Tuning a minibinder against the toxin MazF

MazF is the RNA-cleaving toxin of a bacterial toxin–antitoxin pair, and the version targeted here comes from Streptococcus. The site combines a loop that runs into a strand, where backbone groups are available for hydrogen bonding, with a neighboring helix that offers aromatic and aliphatic side chains.

The target sequence: MNDIEVYSVLVSCINYADGTGSKIRPAVVVKFNNEVIRTYRLTTKYENKSDYIKSQYLEVIDWAKANLKRRSWIDTIQYYDLENKGFNIKIIGKLSDRDIERLKDFLKGRGL

The starting binder, 64 residues long: QTLEELERELAEGIEEKRELKKKNPSMDDQNIVIFSKFFGKAKTLEEKKRVIDSFREKLEELQQ

Backbone model:
Amino acid sequence: MNDIEVYSVLVSCINYADGTGSKIRPAVVVKFNNEVIRTYRLTTKYENKSDYIKSQYLEVIDWAKANLKRRSWIDTIQYYDLENKGFNIKIIGKLSDRDIERLKDFLKGRGL
Amino acid sequence: QTLEELERELAEGIEEKRELKKKNPSMDDQNIVIFSKFFGKAKTLEEKKRVIDSFREKLEELQQ
């Protein structure tokens, strides 16, 4: 049984935007209910992004505690809502307390 | 490049994003808000062009 919490780190099978397939992607849960899980995707691709894009990425400082394999960033440019069906989602960890506070502060300061 | 041309390029990017969302309904439109805000805050036509280039970069990433 997956024990989902806000700020859990999950992996899911996420469809490509052009409909050509899917891939497995880690993401951070920011909100959920019985039907929908709202996530921001995690990425390891940072250095080659424009400064505008980088300004909306938040580094996960404690990536190893969150059971990620390497340096990762939270891509906060858009969220993805996943169905809370459980069969293509696996909870692998949770953000550390300091990364949770950093994310909360980051989103609040952005003022969207 | 003129401001009017850049505004048209922004509108084209917004339309492209909305087409992507039709193909993948799990997405939201938050990126439109973010890049429109960057565009409005940019003070020069050169900065506005860089915002548009970054928006297109993100749109290409979303198609991957």
């Amino acid at each position: 049984m997956n024990d989902i919490e806000v700020y859990s780190v999950l992996v899911s099978c996420i469809n490509y935007a052009d409909g050509t397939g899917s891939k497995i992607r880690p993401a951070v849960v920011v909100k959920f209910n019985n039907e929908v899980i709202r996530t921001y995707r995690l990425t390891t691709k940072y250095e080659n992004k424009s400064d505008y894009i980088k300004s909306q990425y938040l580094e996960v400082i404690d990536w190893a505690k969150a059971n990620l394999k390497r340096r990762s960033w939270i891509d906060t440019i858009q969220y993805y809502d996943l169905e809370n069906k459980g069969f293509n989602i696996k909870i692998i960890g949770k953000l550390s307390d300091r990364d949770i506070e950093r994310l909360k502060d980051f989103l609040k300061g952005r003022g969207l | 490049q003129t401001l009017e041309e850049l505004e048209r390029e922004l509108a084209e990017g917004i339309e492209e994003k909305r087409e992507l969302k039709k193909k993948n309904p799990s997405m939201d439109d938050q990126n439109i808000v973010i890049f429109s805000k960057f565009f409005g805050k940019a003070k020069t036509l050169e900065e506005k062009k860089r915002v548009i280039d970054s928006f297109r970069e993100k749109l290409e990433e979303l198609q991957q």

Every structure and outcome below comes from computation, and none reflects a measured affinity.

At the start, binder residues 26 to 28, in a loop, and Q30 and N31, in the second helix, lie along target residues T76 to D81. Binder I34 and F38 follow, covering target I77, Q56 and Y52. The binder's third helix also meets Y52, and its K58 and E61 form salt bridges with target D75 and K49, respectively. Each round makes one or more substitutions in the working design, meaning the best one so far, and is judged against it.

1. What does E61L do in the binder's third helix? It is computed to be strongly unfavorable. E61 forms a salt bridge with target K49, although it also sits near the like charge of target D75. With leucine there, the binder cannot be placed on the target with confidence. Leucine removes both the attraction and the possible repulsion, so the salt bridge, or simply a polar side chain in this charged spot, seems to matter more. The starting sequence remains the working design.

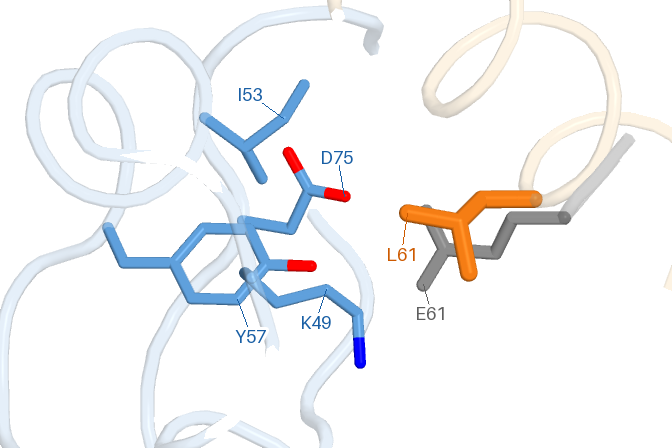
E61L is shown with the old side chain in gray, the new one in orange, and target K49, I53, Y57 and D75 in blue. Here and below, any dashes link polar atoms that lie close in one sampled model; the text follows the consensus of the predictions, so the two can differ.

2. How does the first helix take L20P? The modelled interface deteriorates sharply, and L20 stays. This leucine has no consistent contact with MazF, yet the variant has no reliable predicted placement. Proline lacks the backbone hydrogen that a helix needs, so it may distort the fold that presents the contacting residues.

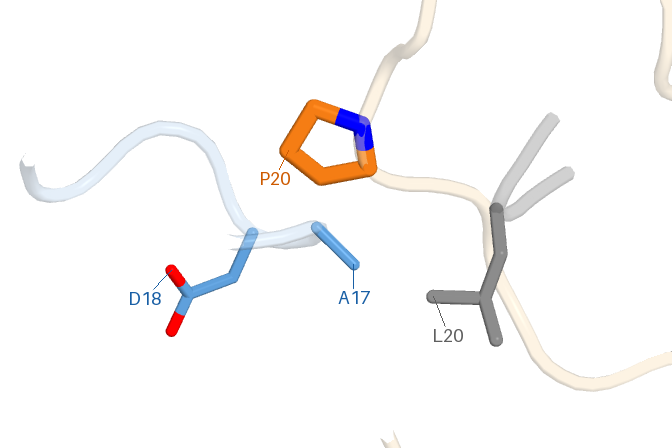
L20P is overlaid on the earlier design's pose, with target A17 and D18.

3. What comes of S26N/R50K, in the loop and the third helix? The pair is computed to be favorable and enters the working design. Little changes locally: N26 keeps serine's backbone hydrogen bond and packing with target D81, and K50, like the arginine, only grazes target Y52. Elsewhere, binder D28 gains a backbone hydrogen bond to target Q78, and binder E47 gains a hydrogen bond to Y52. A small shift in seating may explain the gain, but neither substitution can take the credit alone.

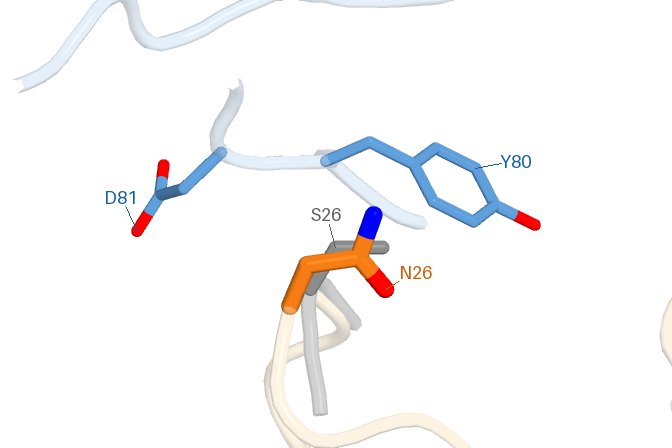
S26N appears beside target Y80 and D81.

4. Where does F38T/K50L lead? To a large deterioration of the modelled interface, so neither substitution is kept. F38, in the second helix, rests against target Y52 and Q56, whereas K50 hardly reaches Y52. The variant gives no trustworthy arrangement to inspect. Trading a broad aromatic ring for a small threonine is the more obvious suspect, though the two changes are not separated.

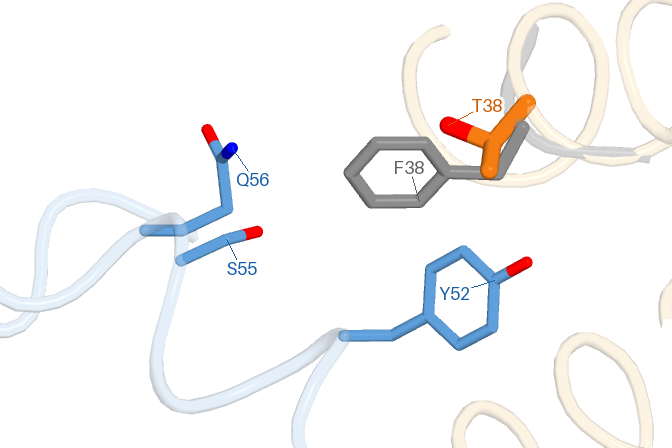
F38T is laid onto the earlier design's pose near target Y52, S55 and Q56.

5. What happens when N26E/S54D adds two acidic side chains? The result is computed to be very unfavorable, and the working design stands. E26 trades the backbone bond with target D81 for one to target R38, and its charge lies close to that of D81. In the third helix, D54 keeps serine's hydrogen bond to target S50 but leans on I53 instead of Y52. Binder M27 loses target Q78 and Y80, while new contacts appear, including a salt bridge from binder E57 to target K49. The binder seems to shift at the expense of its loop, and either substitution could be responsible.

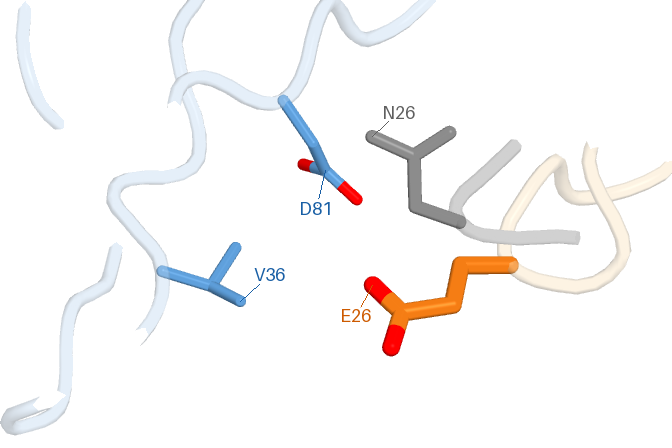
N26E is shown with target V36 and D81, with the old binder laid onto the new pose.

6. Does K17M, in the first helix, make a difference? The modelled interface is essentially unchanged in quality, and K17 is retained. The lysine only brushes target Q78, and methionine makes no lasting contact. Binder D28 and N31 each give up a hydrogen bond to Q78, while D28 gains packing against it, an exchange that appears roughly even.

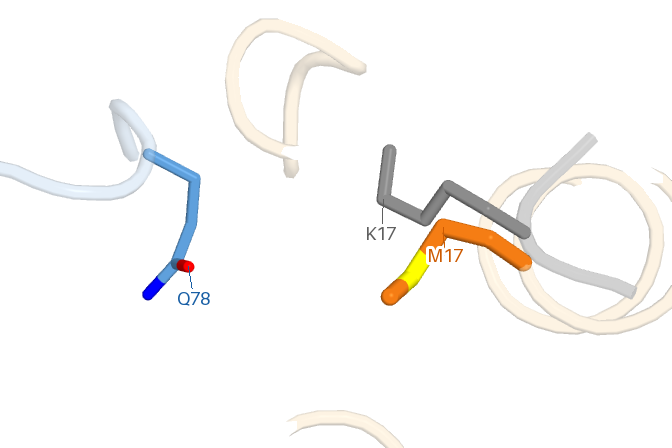
K17M is drawn with target Q78.

7. How does the binder's loop respond to M27K? The substitution is computed to be highly unfavorable and is dropped. M27 lies against target Q78 and Y80, and with lysine no dependable complex emerges. Both side chains are long and flexible, but lysine ends in a charge, which is probably costly to tuck against this surface.

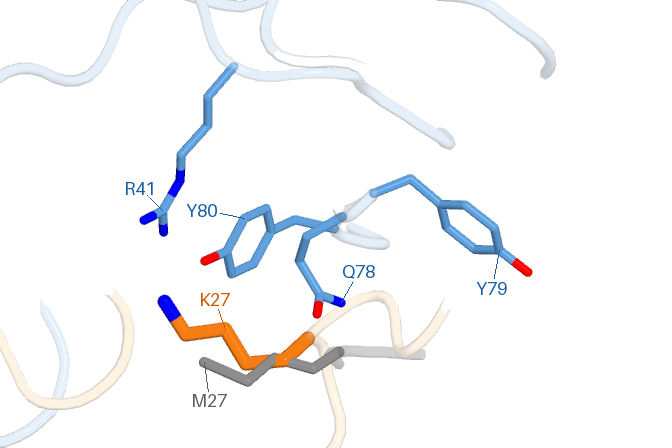
M27K is superimposed on the earlier design's pose, with target R41, Q78, Y79 and Y80.

8. What about K37L in the second helix? The modelled interface deteriorates severely, so K37 stays. The lysine makes only glancing contact with target R110, G111 and L112, yet the leucine variant's position on MazF is uncertain. The contacts do not explain an effect this large.

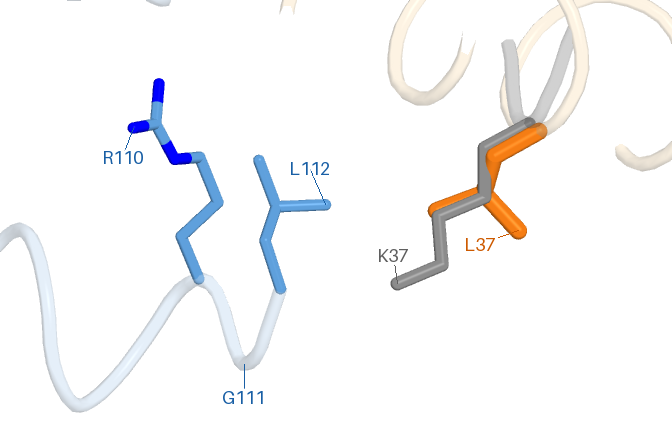
K37L is set on the earlier design's pose beside target R110, G111 and L112.

9. What follows from D28S in the loop? The modelled interface improves, and S28 joins the working design. Aspartate makes hydrogen bonds to target Q78 and Y79. Serine concentrates on Y79, pairing backbone to backbone, bonding to that backbone through its side chain and nestling against the residue. Nearby, binder Q30 gains a hydrogen bond to target Y40 and contact with Q78, while losing its bond to the I77 backbone. Binder E61 also loses a bond to target Y57. A small, neutral hydroxyl side chain plausibly fits this close backbone approach better than a carboxylate.

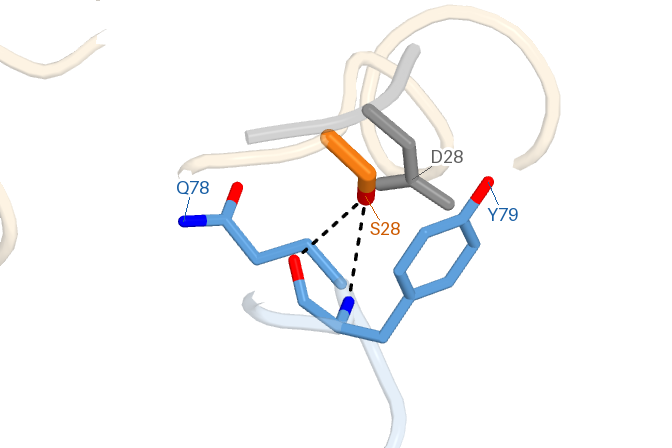
D28S is shown next to target Q78 and Y79.

10. How does S54A fare in the third helix? It is computed to be about neutral, and the working design keeps serine. Alanine cannot make the hydrogen bond to target S50, but it still sits against Y52. Binder N31 adds packing with target Q78, and binder Q64 adds a backbone hydrogen bond to target R25. The hydroxyl therefore looks dispensable, and a small side chain may be enough.

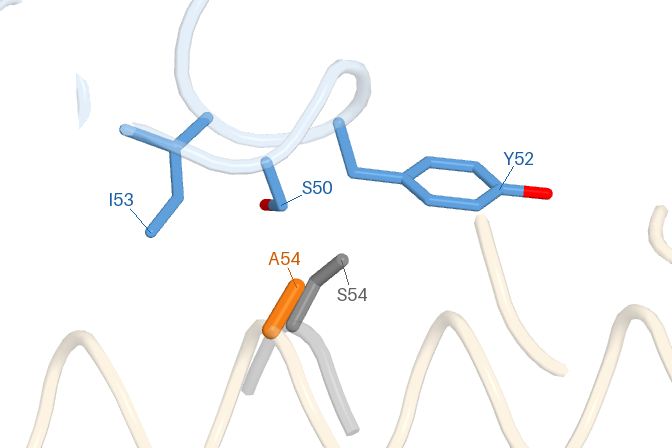
S54A appears with target S50, Y52 and I53.

11. What is the effect of M27W/S28Q, at adjacent loop positions? Together they are computed to be strongly unfavorable, and both are discarded. M27 contacts target Q78 and Y80 while S28 holds the backbone of Y79, and their replacements leave no convincing placement for the binder. Both new side chains are larger, so crowding is a reasonable guess, though the blame cannot be divided.

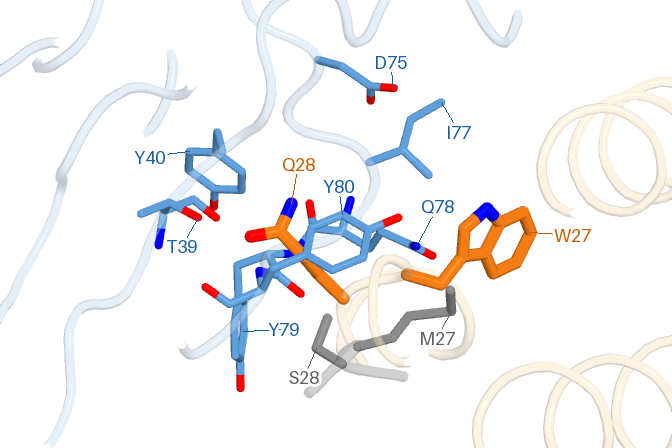
M27W/S28Q is overlaid on the earlier design's pose, among target residues including Y40, Q78, Y79 and Y80.

12. What does N26E do by itself? The modelled interface holds about level, so N26 remains. This time glutamate preserves the backbone bond to target D81 and also touches Y80 and L82. Around target Q78, binder K17 gains a hydrogen bond, N31 swaps one for packing, and M27 loses contact. This points toward S54D, or the combination, as the trouble in round 5, with the caveat that binder position 28 has changed since then.

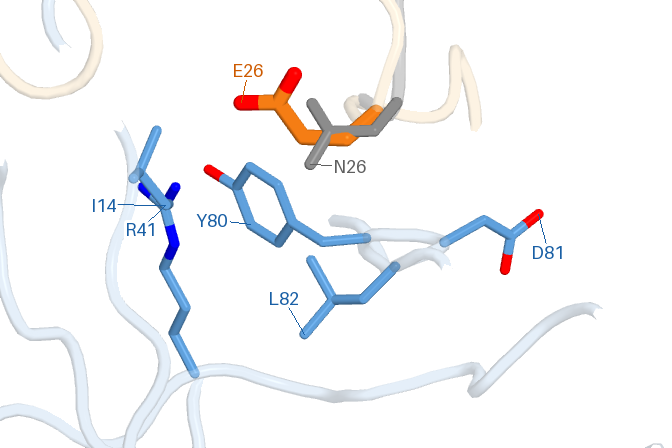
N26E is drawn with target I14, R41, Y80, D81 and L82.

13. How does S28I/E61Q play out? The modelled interface deteriorates greatly, and the pair is set aside. I28 keeps the backbone pairing with target Y79 and reaches D81, but it has no hydroxyl to make serine's side-chain bond. Q61 makes a hydrogen bond to target Y57 in place of the salt bridge with K49. Binder Q30 also loses target Y40 and L112, and binder N31 loses its backbone bond with target I77. Both substitutions could contribute, and the missing charge at 61 echoes round 1.

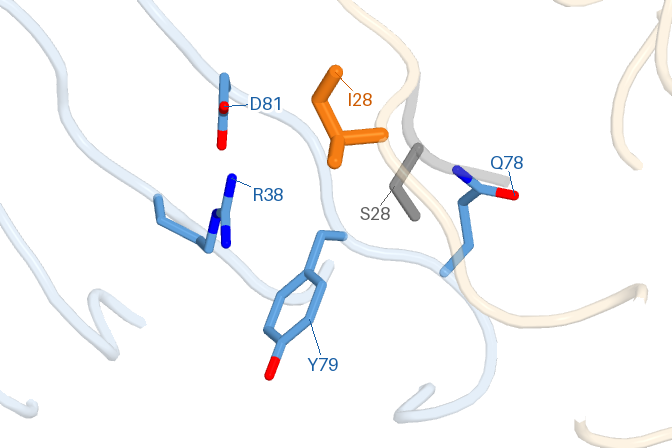
S28I is shown among target R38, Q78, Y79 and D81.

14. Does N26S/G40K shift the balance? The pair is computed to be roughly neutral and is not carried forward. Serine makes the same backbone bond to target D81 as asparagine, and position 40, in the second helix, has no persistent target contact as either glycine or lysine. A bond made through the backbone would explain why position 26 accepts several side chains.

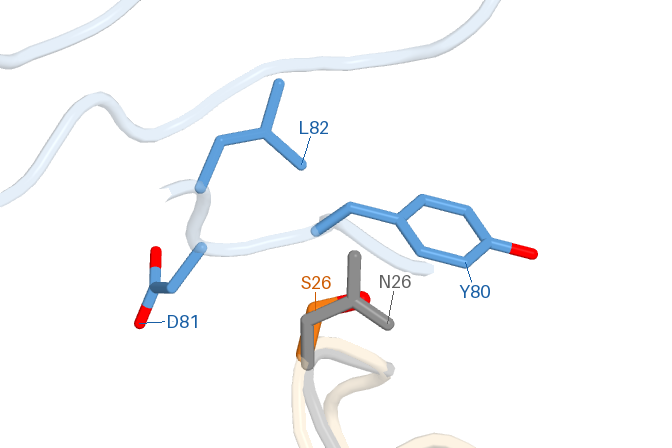
N26S appears alongside target Y80, D81 and L82.

15. What results from M27L/Q30F? The modelled interface deteriorates by a wide margin, leaving the working design as it is. Q30 makes hydrogen bonds to target Y40 and the T76 backbone while fitting against Q78, Y79 and L112. Phenylalanine cannot make those bonds and merely skims I77, Q78 and Y79. L27 meets target A17 instead of Q78 and Y80, and binder S28 loses its bonds to target Y79. The loop appears displaced, through either substitution or both.

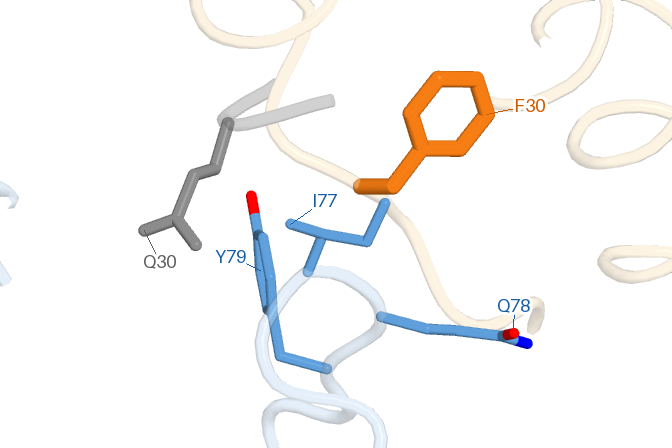
Q30F is shown with target I77, Q78 and Y79, with the old binder laid onto the new pose.

16. How does S28M compare with the working design? It is computed to be unfavorable, and S28 is kept. Methionine maintains the backbone pairing with target Y79, adds a backbone bond to Q78 and extends to D81, but gives up serine's side-chain bond. Binder M27 loses target Q78, and binder Q30 exchanges target Y40 and L112 for contact with I77 and a bond to the Y79 backbone. Extra bulk seems to unsettle the neighbors, which fits serine ranking above aspartate and above the variants carrying glutamine or isoleucine here.

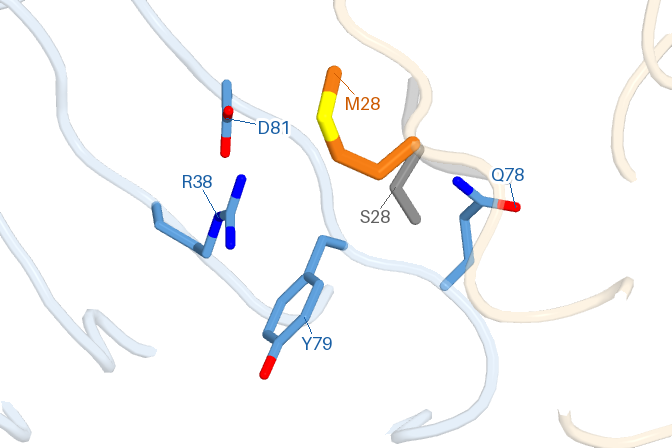
S28M is drawn with target R38, Q78, Y79 and D81.

The best design overall is the one from round 9, carrying S26N/D28S/R50K. Its modelled interface is greatly improved over the start and is predicted with confidence.

Its sequence: QTLEELERELAEGIEEKRELKKKNPNMSDQNIVIFSKFFGKAKTLEEKKKVIDSFREKLEELQQ

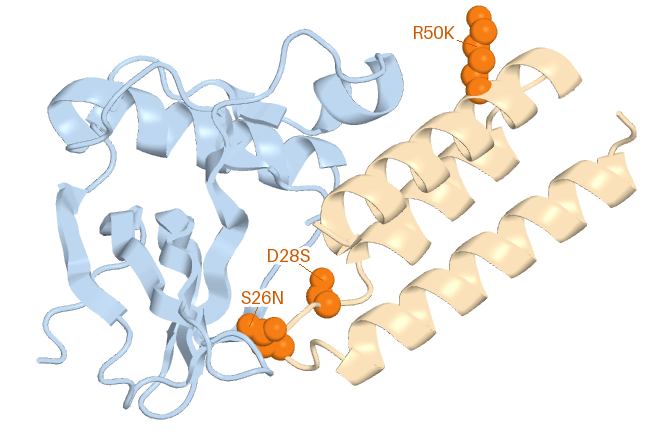
The whole final complex shows the target in pale blue and the binder in pale orange, with the side chains of S26N/D28S/R50K as orange spheres.

So what does MazF want from a binder? The predictions favor close backbone pairing along its loop and strand, with binder positions 26, 28 and 31 bonded to target D81, Y79 and I77, respectively. Position 26 tolerates several polar side chains, while 28 does best with a small serine. Beside them, the favored design has an uncharged, flexible methionine at 27 against target Q78 and Y80, and a hydrogen-bonding glutamine at 30 reaching target Y40 and T76.

Across the rest of the site, the predictions favor keeping nonpolar I34, F38 and V51 over target I77, Q56 and Y52, a small serine or alanine at 54, and K58 and E61 opposite target D75 and K49. Support for Q30 and F38 comes from paired substitutions, and for N31, I34, V51 and K58 from modelled contacts alone. The changes to avoid are lysine at 27, bulk at 28, loss of the negative charge at 61, proline at 20 and possibly aspartate at 54. Binder K37 is also best kept, a reminder that a residue with little visible contact is not always free to change.